Designing a minibinder against a Streptococcus recombinase

The binder covers a mostly helical surface of a Streptococcus recombinase, where aromatic and aliphatic side chains lie among charged ones, with a loop at one edge. The target sequence may represent just one domain of the protein.

Target sequence: MAKVDKEKQKETDAKAAVLQAELLKEDQALLDMEQQHKKDQTALDERINDLEERHFKLRTLYEEFGGLAYSPSYPDGEGVQEFRRLLEEYAGVTANEYLYQRQILGDEEVDLTDSYQKEHRKQEDKIESLYAQKIALYREEEEEN

Starting binder, 67 residues in three helices: SSEEIDKLIEELEELIEEMDPDSPEGIISQVMLEALKLFRDGPKASSEEWAELEKRSAKVAAKVKSR

This is the structural model for those sequences.
Amino acid sequence: MAKVDKEKQKETDAKAAVLQAELLKEDQALLDMEQQHKKDQTALDERINDLEERHFKLRTLYEEFGGLAYSPSYPDGEGVQEFRRLLEEYAGVTANEYLYQRQILGDEEVDLTDSYQKEHRKQEDKIESLYAQKIALYREEEEEN
Amino acid sequence: SSEEIDKLIEELEELIEEMDPDSPEGIISQVMLEALKLFRDGPKASSEEWAELEKRSAKVAAKVKSR
């Protein structure tokens, strides 16, 4: 009885040490996950900003040329009607392409956020479970004594 | 997709071949073509390439206004 009780206590202490080491490891993994998500979100934000900036420059050129093409002082009859049609096609096509590329980046952002939230919750649950196991382990030891 | 932009680029290239390259229409069409290509190329397009297009745009505007 006393021998078995001492070996049970050593086993409990060894299990508690393993759980504590796992808790430390999983806490660090949670921090690493949070840091990686910030990096991934920053990279995605940069891609979104690049797209917005390129689209703004494209729109600025369109508006400048539109102002010239529709000015009363602009020479008529040298293909200006064809140029006006082309300018309107340019505006439509570039707007549609912008919306398409923006949708892809928006979908990537949703996927990034959803995946992170699921993995973060899963990691939190794992840590919580390890704490519960440690508490239960010591509760069992207390009841024997 | 990029298919619409590629189609417009091809259409512009054909029209530009029929234009007077020194006309305001010709110069503006060429700047639009190059701007579409820079947009399609994405983040690889340099600020210097965009600045060159803006410079050519300003030259056309000044030329038209001086008439």

Nothing here is measured: every structure and every outcome is computed. Each round makes one or two substitutions in the reference, meaning the best design so far, and is compared with it. The first reference is the starting binder, which the calculation cannot place on the target with confidence.

1. What follows from E25→S and A35→L, both in binder helix 2? Result: Predicted binding is reduced, and the starting binder remains the reference. Neither design has a reliable placement, so contacts cannot explain the difference.

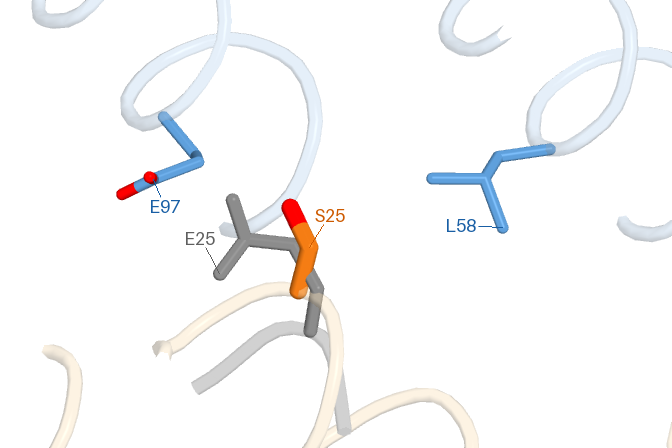
E25→S near target L58 and E97, with the old binder laid onto the new pose; the old side chain is gray, the new one orange and target residues blue. Each close-up shows one of several predicted models, with close polar atoms joined by dashes; the description keeps to bonds found in a majority of the models.

2. What does L8→Y do in binder helix 1? Result: The substitution is predicted to be beneficial and enters the reference. The binder now has a defined placement, with Y8 lying against target E89, Y90 and V93 and hydrogen bonding to the backbone of target L86. A broad ring with a polar tip may help settle helix 1 on this mixed surface.

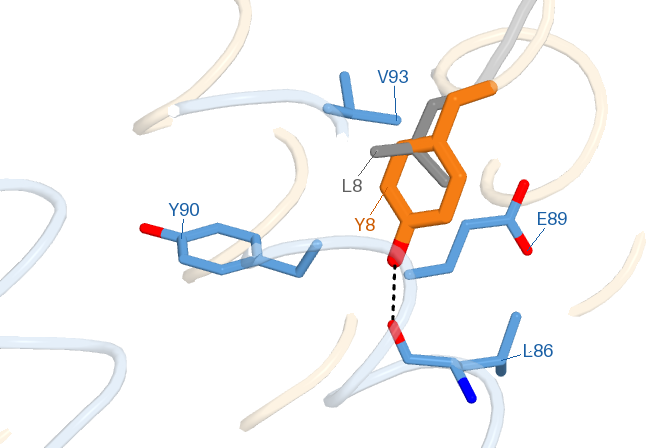
L8→Y with target L86, E89, Y90 and V93.

3. How does M32→Y in helix 2 fare? Result: The design is predicted to bind much more weakly and is set aside. Binder M32 nestles among target F65, L87 and Y90, whereas the tyrosine variant has no dependable placement. This hydrophobic site probably accommodates a flexible methionine more readily than a rigid ring bearing a hydroxyl.

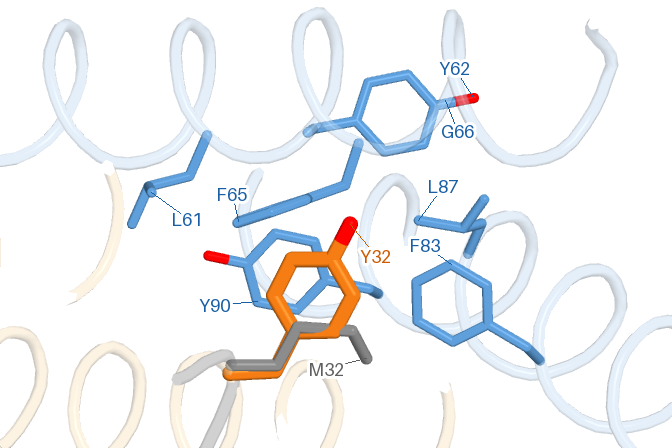
M32→Y among target residues including L61, F65, F83, L87 and Y90.

4. What happens with E54→D and S57→N in helix 3? Result: The pair is strongly disfavored by the calculation, so the reference stands. Binder E54 only grazes target K57, while binder S57 hydrogen bonds to target E64 and touches F65. The variant cannot be placed confidently. Asparagine may be too large for the serine's site, but neither substitution is tested alone.

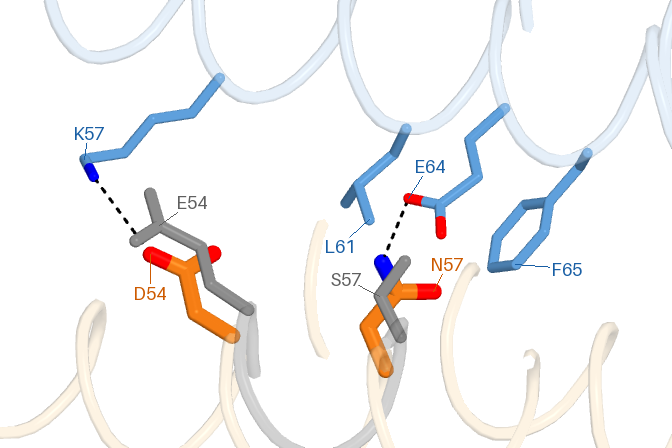
S57→N and E54→D with target K57, L61, E64 and F65.

5. What is the effect of I28→K in helix 2? Result: Predicted binding is essentially unchanged, and I28 stays. Isoleucine contacts target F65 and F83; lysine keeps F65 and exchanges F83 for L68. Its long hydrocarbon stem may stand in for isoleucine, with small contact shifts elsewhere evening out the difference.

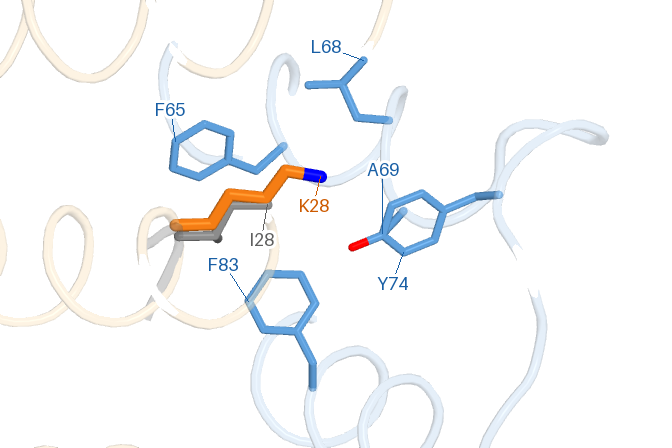
I28→K with target F65, L68, A69, Y74 and F83.

6. What comes of L15→F in helix 1 together with V31→I in helix 2? Result: The design is predicted to bind much more tightly and becomes the reference. Binder L15 reaches only target L86, but F15 spreads across E82, F83 and L86. Binder position 31 touches target F65 both before and after, and binder E25 gains contact with target V80. The ring's wider coverage is a plausible cause, although this round does not separate the two substitutions.

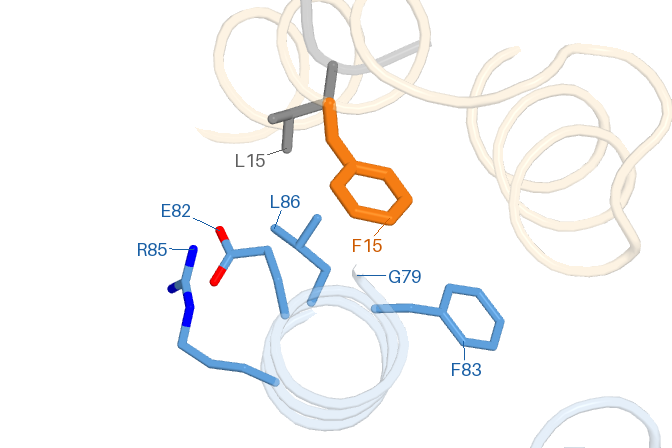
L15→F with target G79, E82, F83, R85 and L86.

7. How does the design respond to I5→F and Y8→L in helix 1? Result: Predicted binding is improved, and both substitutions are carried forward. Binder F5 meets target V93 and E97, as isoleucine does. The restored L8 keeps target E89, Y90 and V93 but gives up L86, which binder L12 now touches. Since tyrosine outperforms leucine in round 2, the gain may come from the larger F5, though the surrounding design has also changed since then.

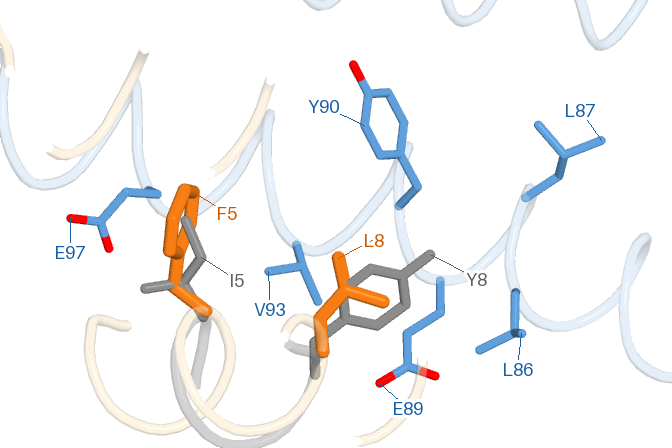
Y8→L and I5→F with target L86, L87, E89, Y90, V93 and E97.

8. What do F39→M in helix 2 and S57→V in helix 3 bring? Result: They are computed to be highly unfavorable and are dropped. Binder F39 fits among target L51, R54, H55, L58 and Q101, of which methionine retains just R54 and L58. Valine lacks the serine hydroxyl that bonds to target E64, and it also loses target F65. Either loss could matter.

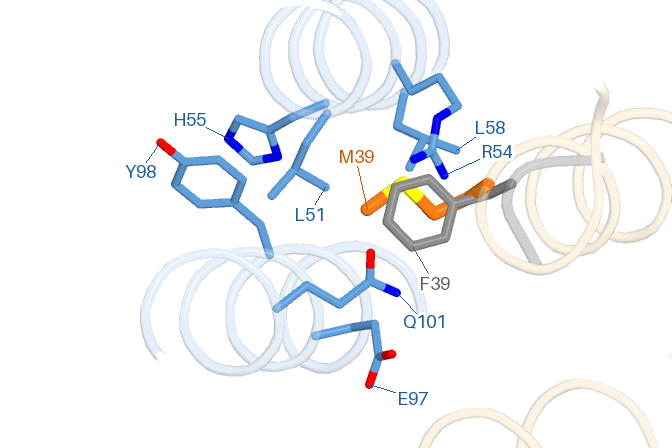
F39→M with target residues including L51, R54, H55, L58 and Q101.

9. Where do F15→L in helix 1 and E54→K in helix 3 lead? Result: Predicted binding is sharply reduced, and the reference is retained. Leucine keeps target L86 but loses the ring's contacts with G79, E82 and F83. Binder E54 now forms a salt bridge with target K57, whereas lysine, alike in charge to that partner, finds no lasting contact. Lost packing and lost charge pairing may both contribute.

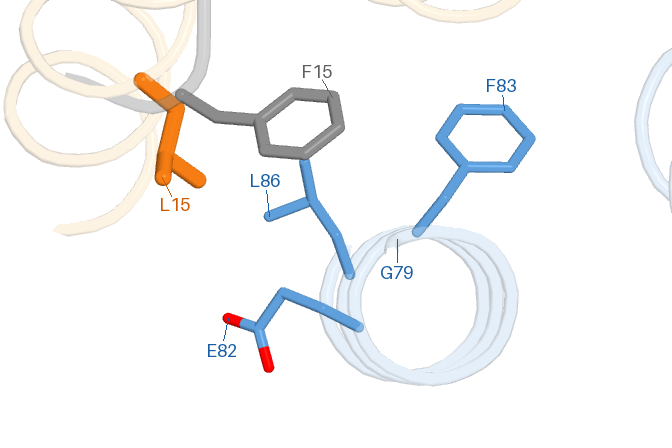
F15→L with target G79, E82, F83 and L86.

10. What if helix 2 takes E25→F and L36→P? Result: The combination is predicted to be strongly deleterious and is not kept. Binder E25 hydrogen bonds to target Y74 and lies against Y74, V80 and F83; phenylalanine loses the bond and V80. Proline touches target Y90 as leucine does, but it tends to distort helices, which may explain why the binder shifts on the target.

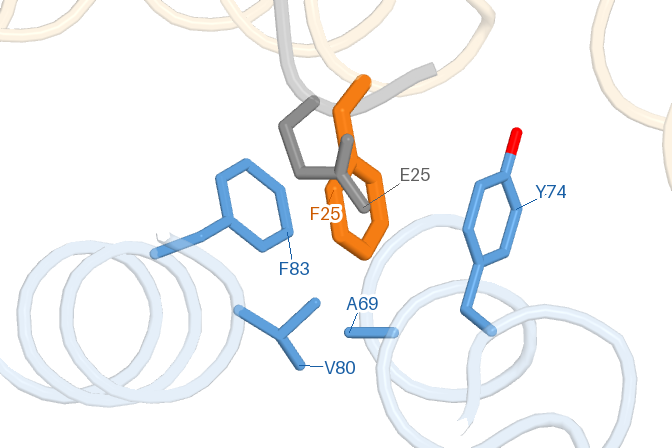
E25→F with target A69, Y74, V80 and F83.

11. What does E25→I in helix 2 do by itself? Result: The design is predicted to bind more weakly, so E25 remains. Isoleucine preserves the contacts with target Y74, V80 and F83 but cannot hydrogen bond to Y74. This suggests that glutamate's polar tip adds something beyond packing, although contacts elsewhere also rearrange.

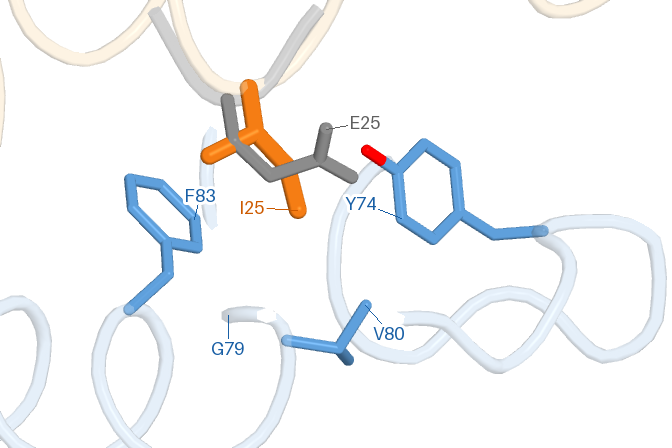
E25→I with target Y74, G79, V80 and F83.

12. How does F39→L in helix 2 compare with the reference? Result: It is strongly disfavored by the calculation, and F39 stays. Binder L39 keeps the backbone hydrogen bond to target R54 and touches R54, L58 and E97, but loses L51, H55 and Q101. Hydrophobicity alone seems insufficient here; the site appears to need the reach and flat face of the ring.

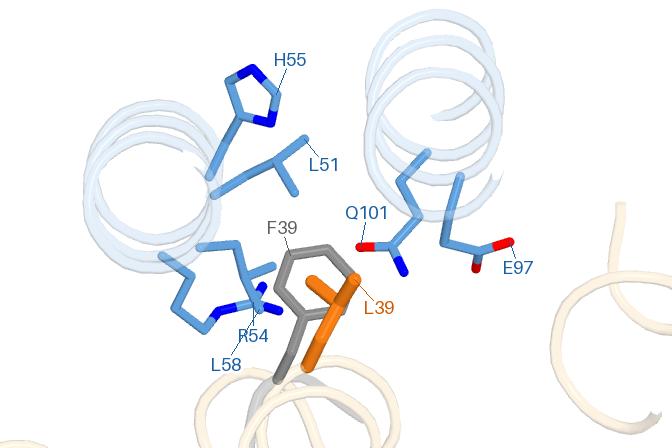
F39→L with target L51, R54, H55, L58, E97 and Q101.

13. What follows from A58→K and A61→H in helix 3? Result: The pair is predicted to be neutral and is not adopted. Binder A58 hardly reaches target E64, and lysine makes no persistent contact. Binder H61 keeps alanine's contacts with target E64 and L68, adding F65 and a hydrogen bond to the E64 backbone. Extra contacts need not bring a net predicted gain.

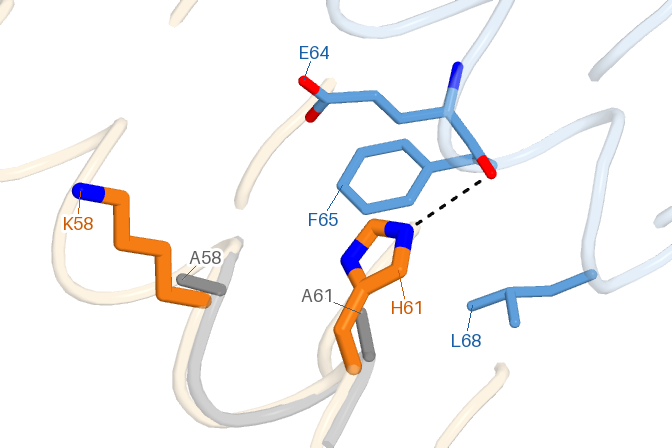
A61→H and A58→K with target E64, F65 and L68.

14. What is the effect of S2→A at the start of helix 1? Result: Predicted binding is about the same, and the reference keeps S2. A backbone hydrogen bond between binder S2 and target E97 gives way to a glancing contact. Helix ends are often mobile, so this bond may be worth little.

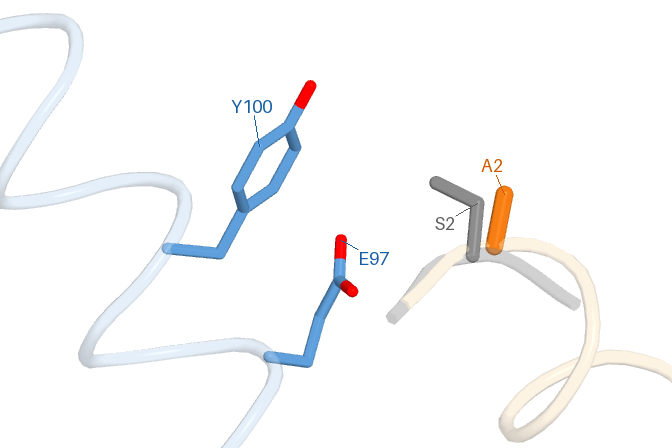
S2→A with target E97 and Y100.

15. What happens with L8→W in helix 1 and P43→R in a binder loop? Result: The pair is computed to be unfavorable and is discarded. The binder sits differently, with W8 against target F65 and L68 instead of leucine's partners E89, Y90 and V93. Binder position 43 moves from skimming target D50 and R54 to skimming E78. Tryptophan may be too bulky for the original site, though replacing the loop proline could also contribute.

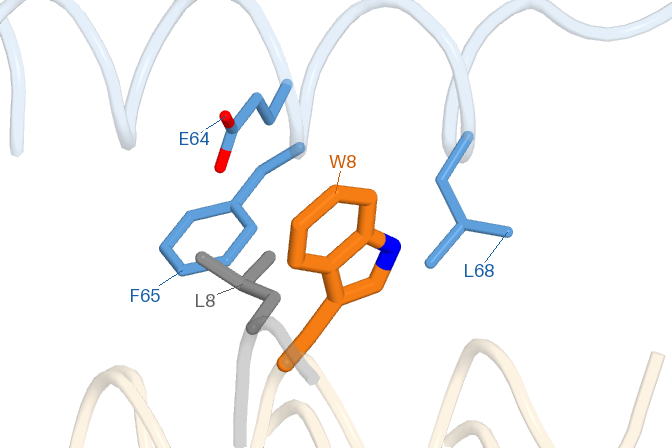
L8→W near target E64, F65 and L68, with the old binder laid onto the new pose.

16. How do L8→H in helix 1 and A35→L in helix 2 fare? Result: The design is predicted to bind far more weakly, leaving the reference in place. Binder H8 keeps target Y90 and V93 and gains a backbone hydrogen bond with Y90, but loses E89. Binder A35 lightly brushes target L58, L61 and Y90, while leucine presses against L58, L61 and Y62. The salt bridge from binder E11 to target R85 disappears. Added polarity at position 8 or crowding at 35 could be responsible.

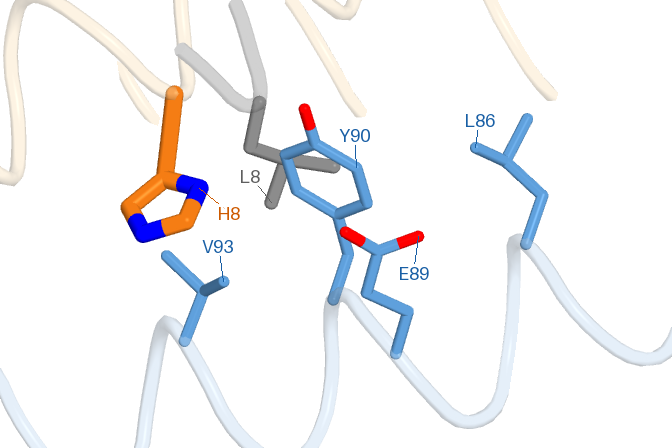
L8→H with target L86, E89, Y90 and V93.

17. What does A61→G do in helix 3? Result: The substitution is predicted to be neutral, and alanine is retained. Binder A61 rests against target E64 and L68, while glycine only just reaches L68. Together with round 13, this suggests a position that tolerates quite different sizes.

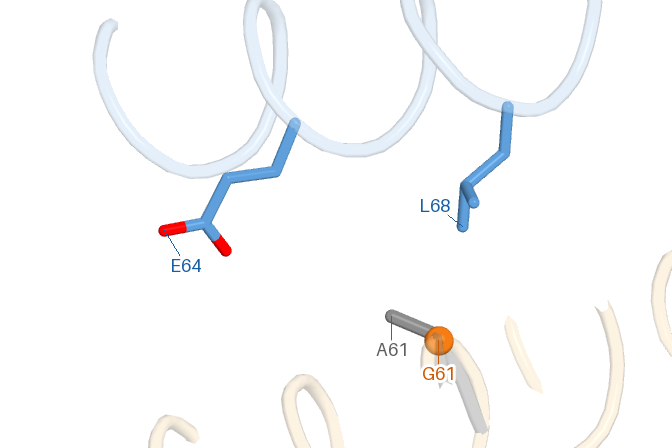
A61→G with target E64 and L68.

18. What comes of A35→E and L38→M in helix 2? Result: Predicted binding is reduced, and neither is kept. Binder E35 lies against target L58 and L61 and hydrogen bonds to Y90, while position 38 stays marginal to target R54. Binder I31 and M32 both lose target F65. A larger, charged residue between leucines may disturb nearby packing, but its effect is not isolated.

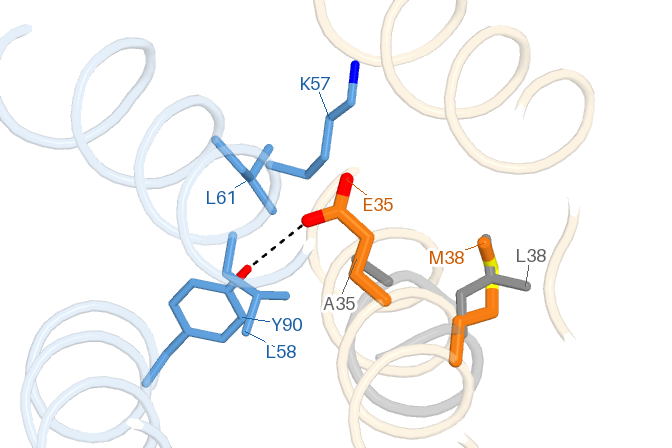
A35→E and L38→M with target K57, L58, L61 and Y90.

19. What if helix 2 takes E25→L and F39→Q? Result: The pair is predicted to be highly deleterious, and the reference holds. Binder L25 keeps target V80 and F83 but loses Y74, and Q39 touches only target L58. The binder also shifts. These losses echo rounds 11 and 12, so both substitutions probably contribute.

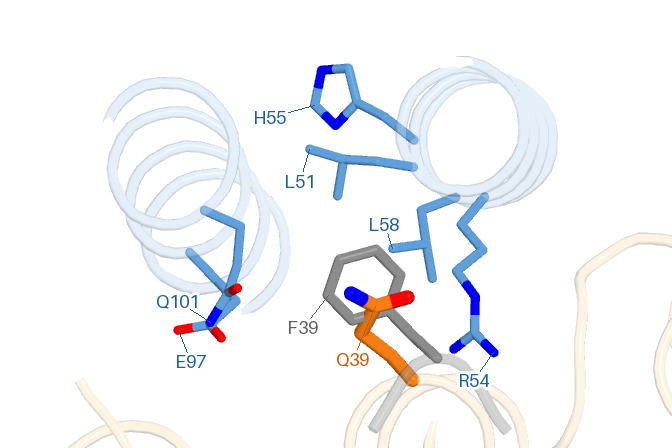
F39→Q with target L51, R54, H55, L58, E97 and Q101.

The best design overall is the one from round 7, which differs from the start by I5→F, L15→F and V31→I. It is predicted to bind much more tightly than the starting binder, and its interface is modelled with confidence.

Final sequence: SSEEFDKLIEELEEFIEEMDPDSPEGIISQIMLEALKLFRDGPKASSEEWAELEKRSAKVAAKVKSR

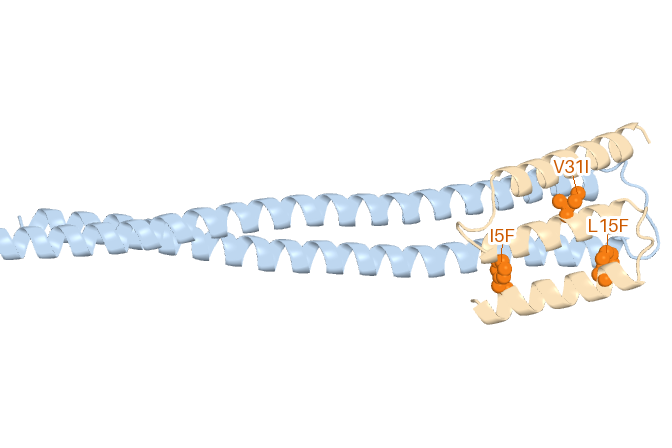
The whole final complex, with the target pale blue, the binder pale orange and the side chains changed by I5→F, L15→F and V31→I as orange spheres.

For this target, the predictions favor a hydrophobic binder face with an aromatic ring toward each end. The clearest case is F39, set among target L51, R54, H55, L58 and Q101, where even leucine is a poor replacement. F15, over target E82, F83 and L86, is supported by paired substitutions in both directions. Between the rings, flexible M32 and aliphatic I28 and I31 gather around target F65. Binder F5 and L8 cover the area around target V93, and tyrosine also serves at position 8.

Among polar contacts, the predictions favor glutamate at binder position 25, bonded to target Y74. They also favor keeping a small hydroxyl at 57 for target E64 and glutamate at 54 for target K57, although that evidence comes only from paired substitutions. Binder positions 2, 28, 58 and 61 tolerate the replacements tried.

The calculations argue against removing the ring at binder position 39, placing tyrosine at 32 or making 25 purely hydrophobic. Less certainly, because each comes with a second substitution, they also argue against enlarging A35, putting proline at 36, and using tryptophan or histidine at 8.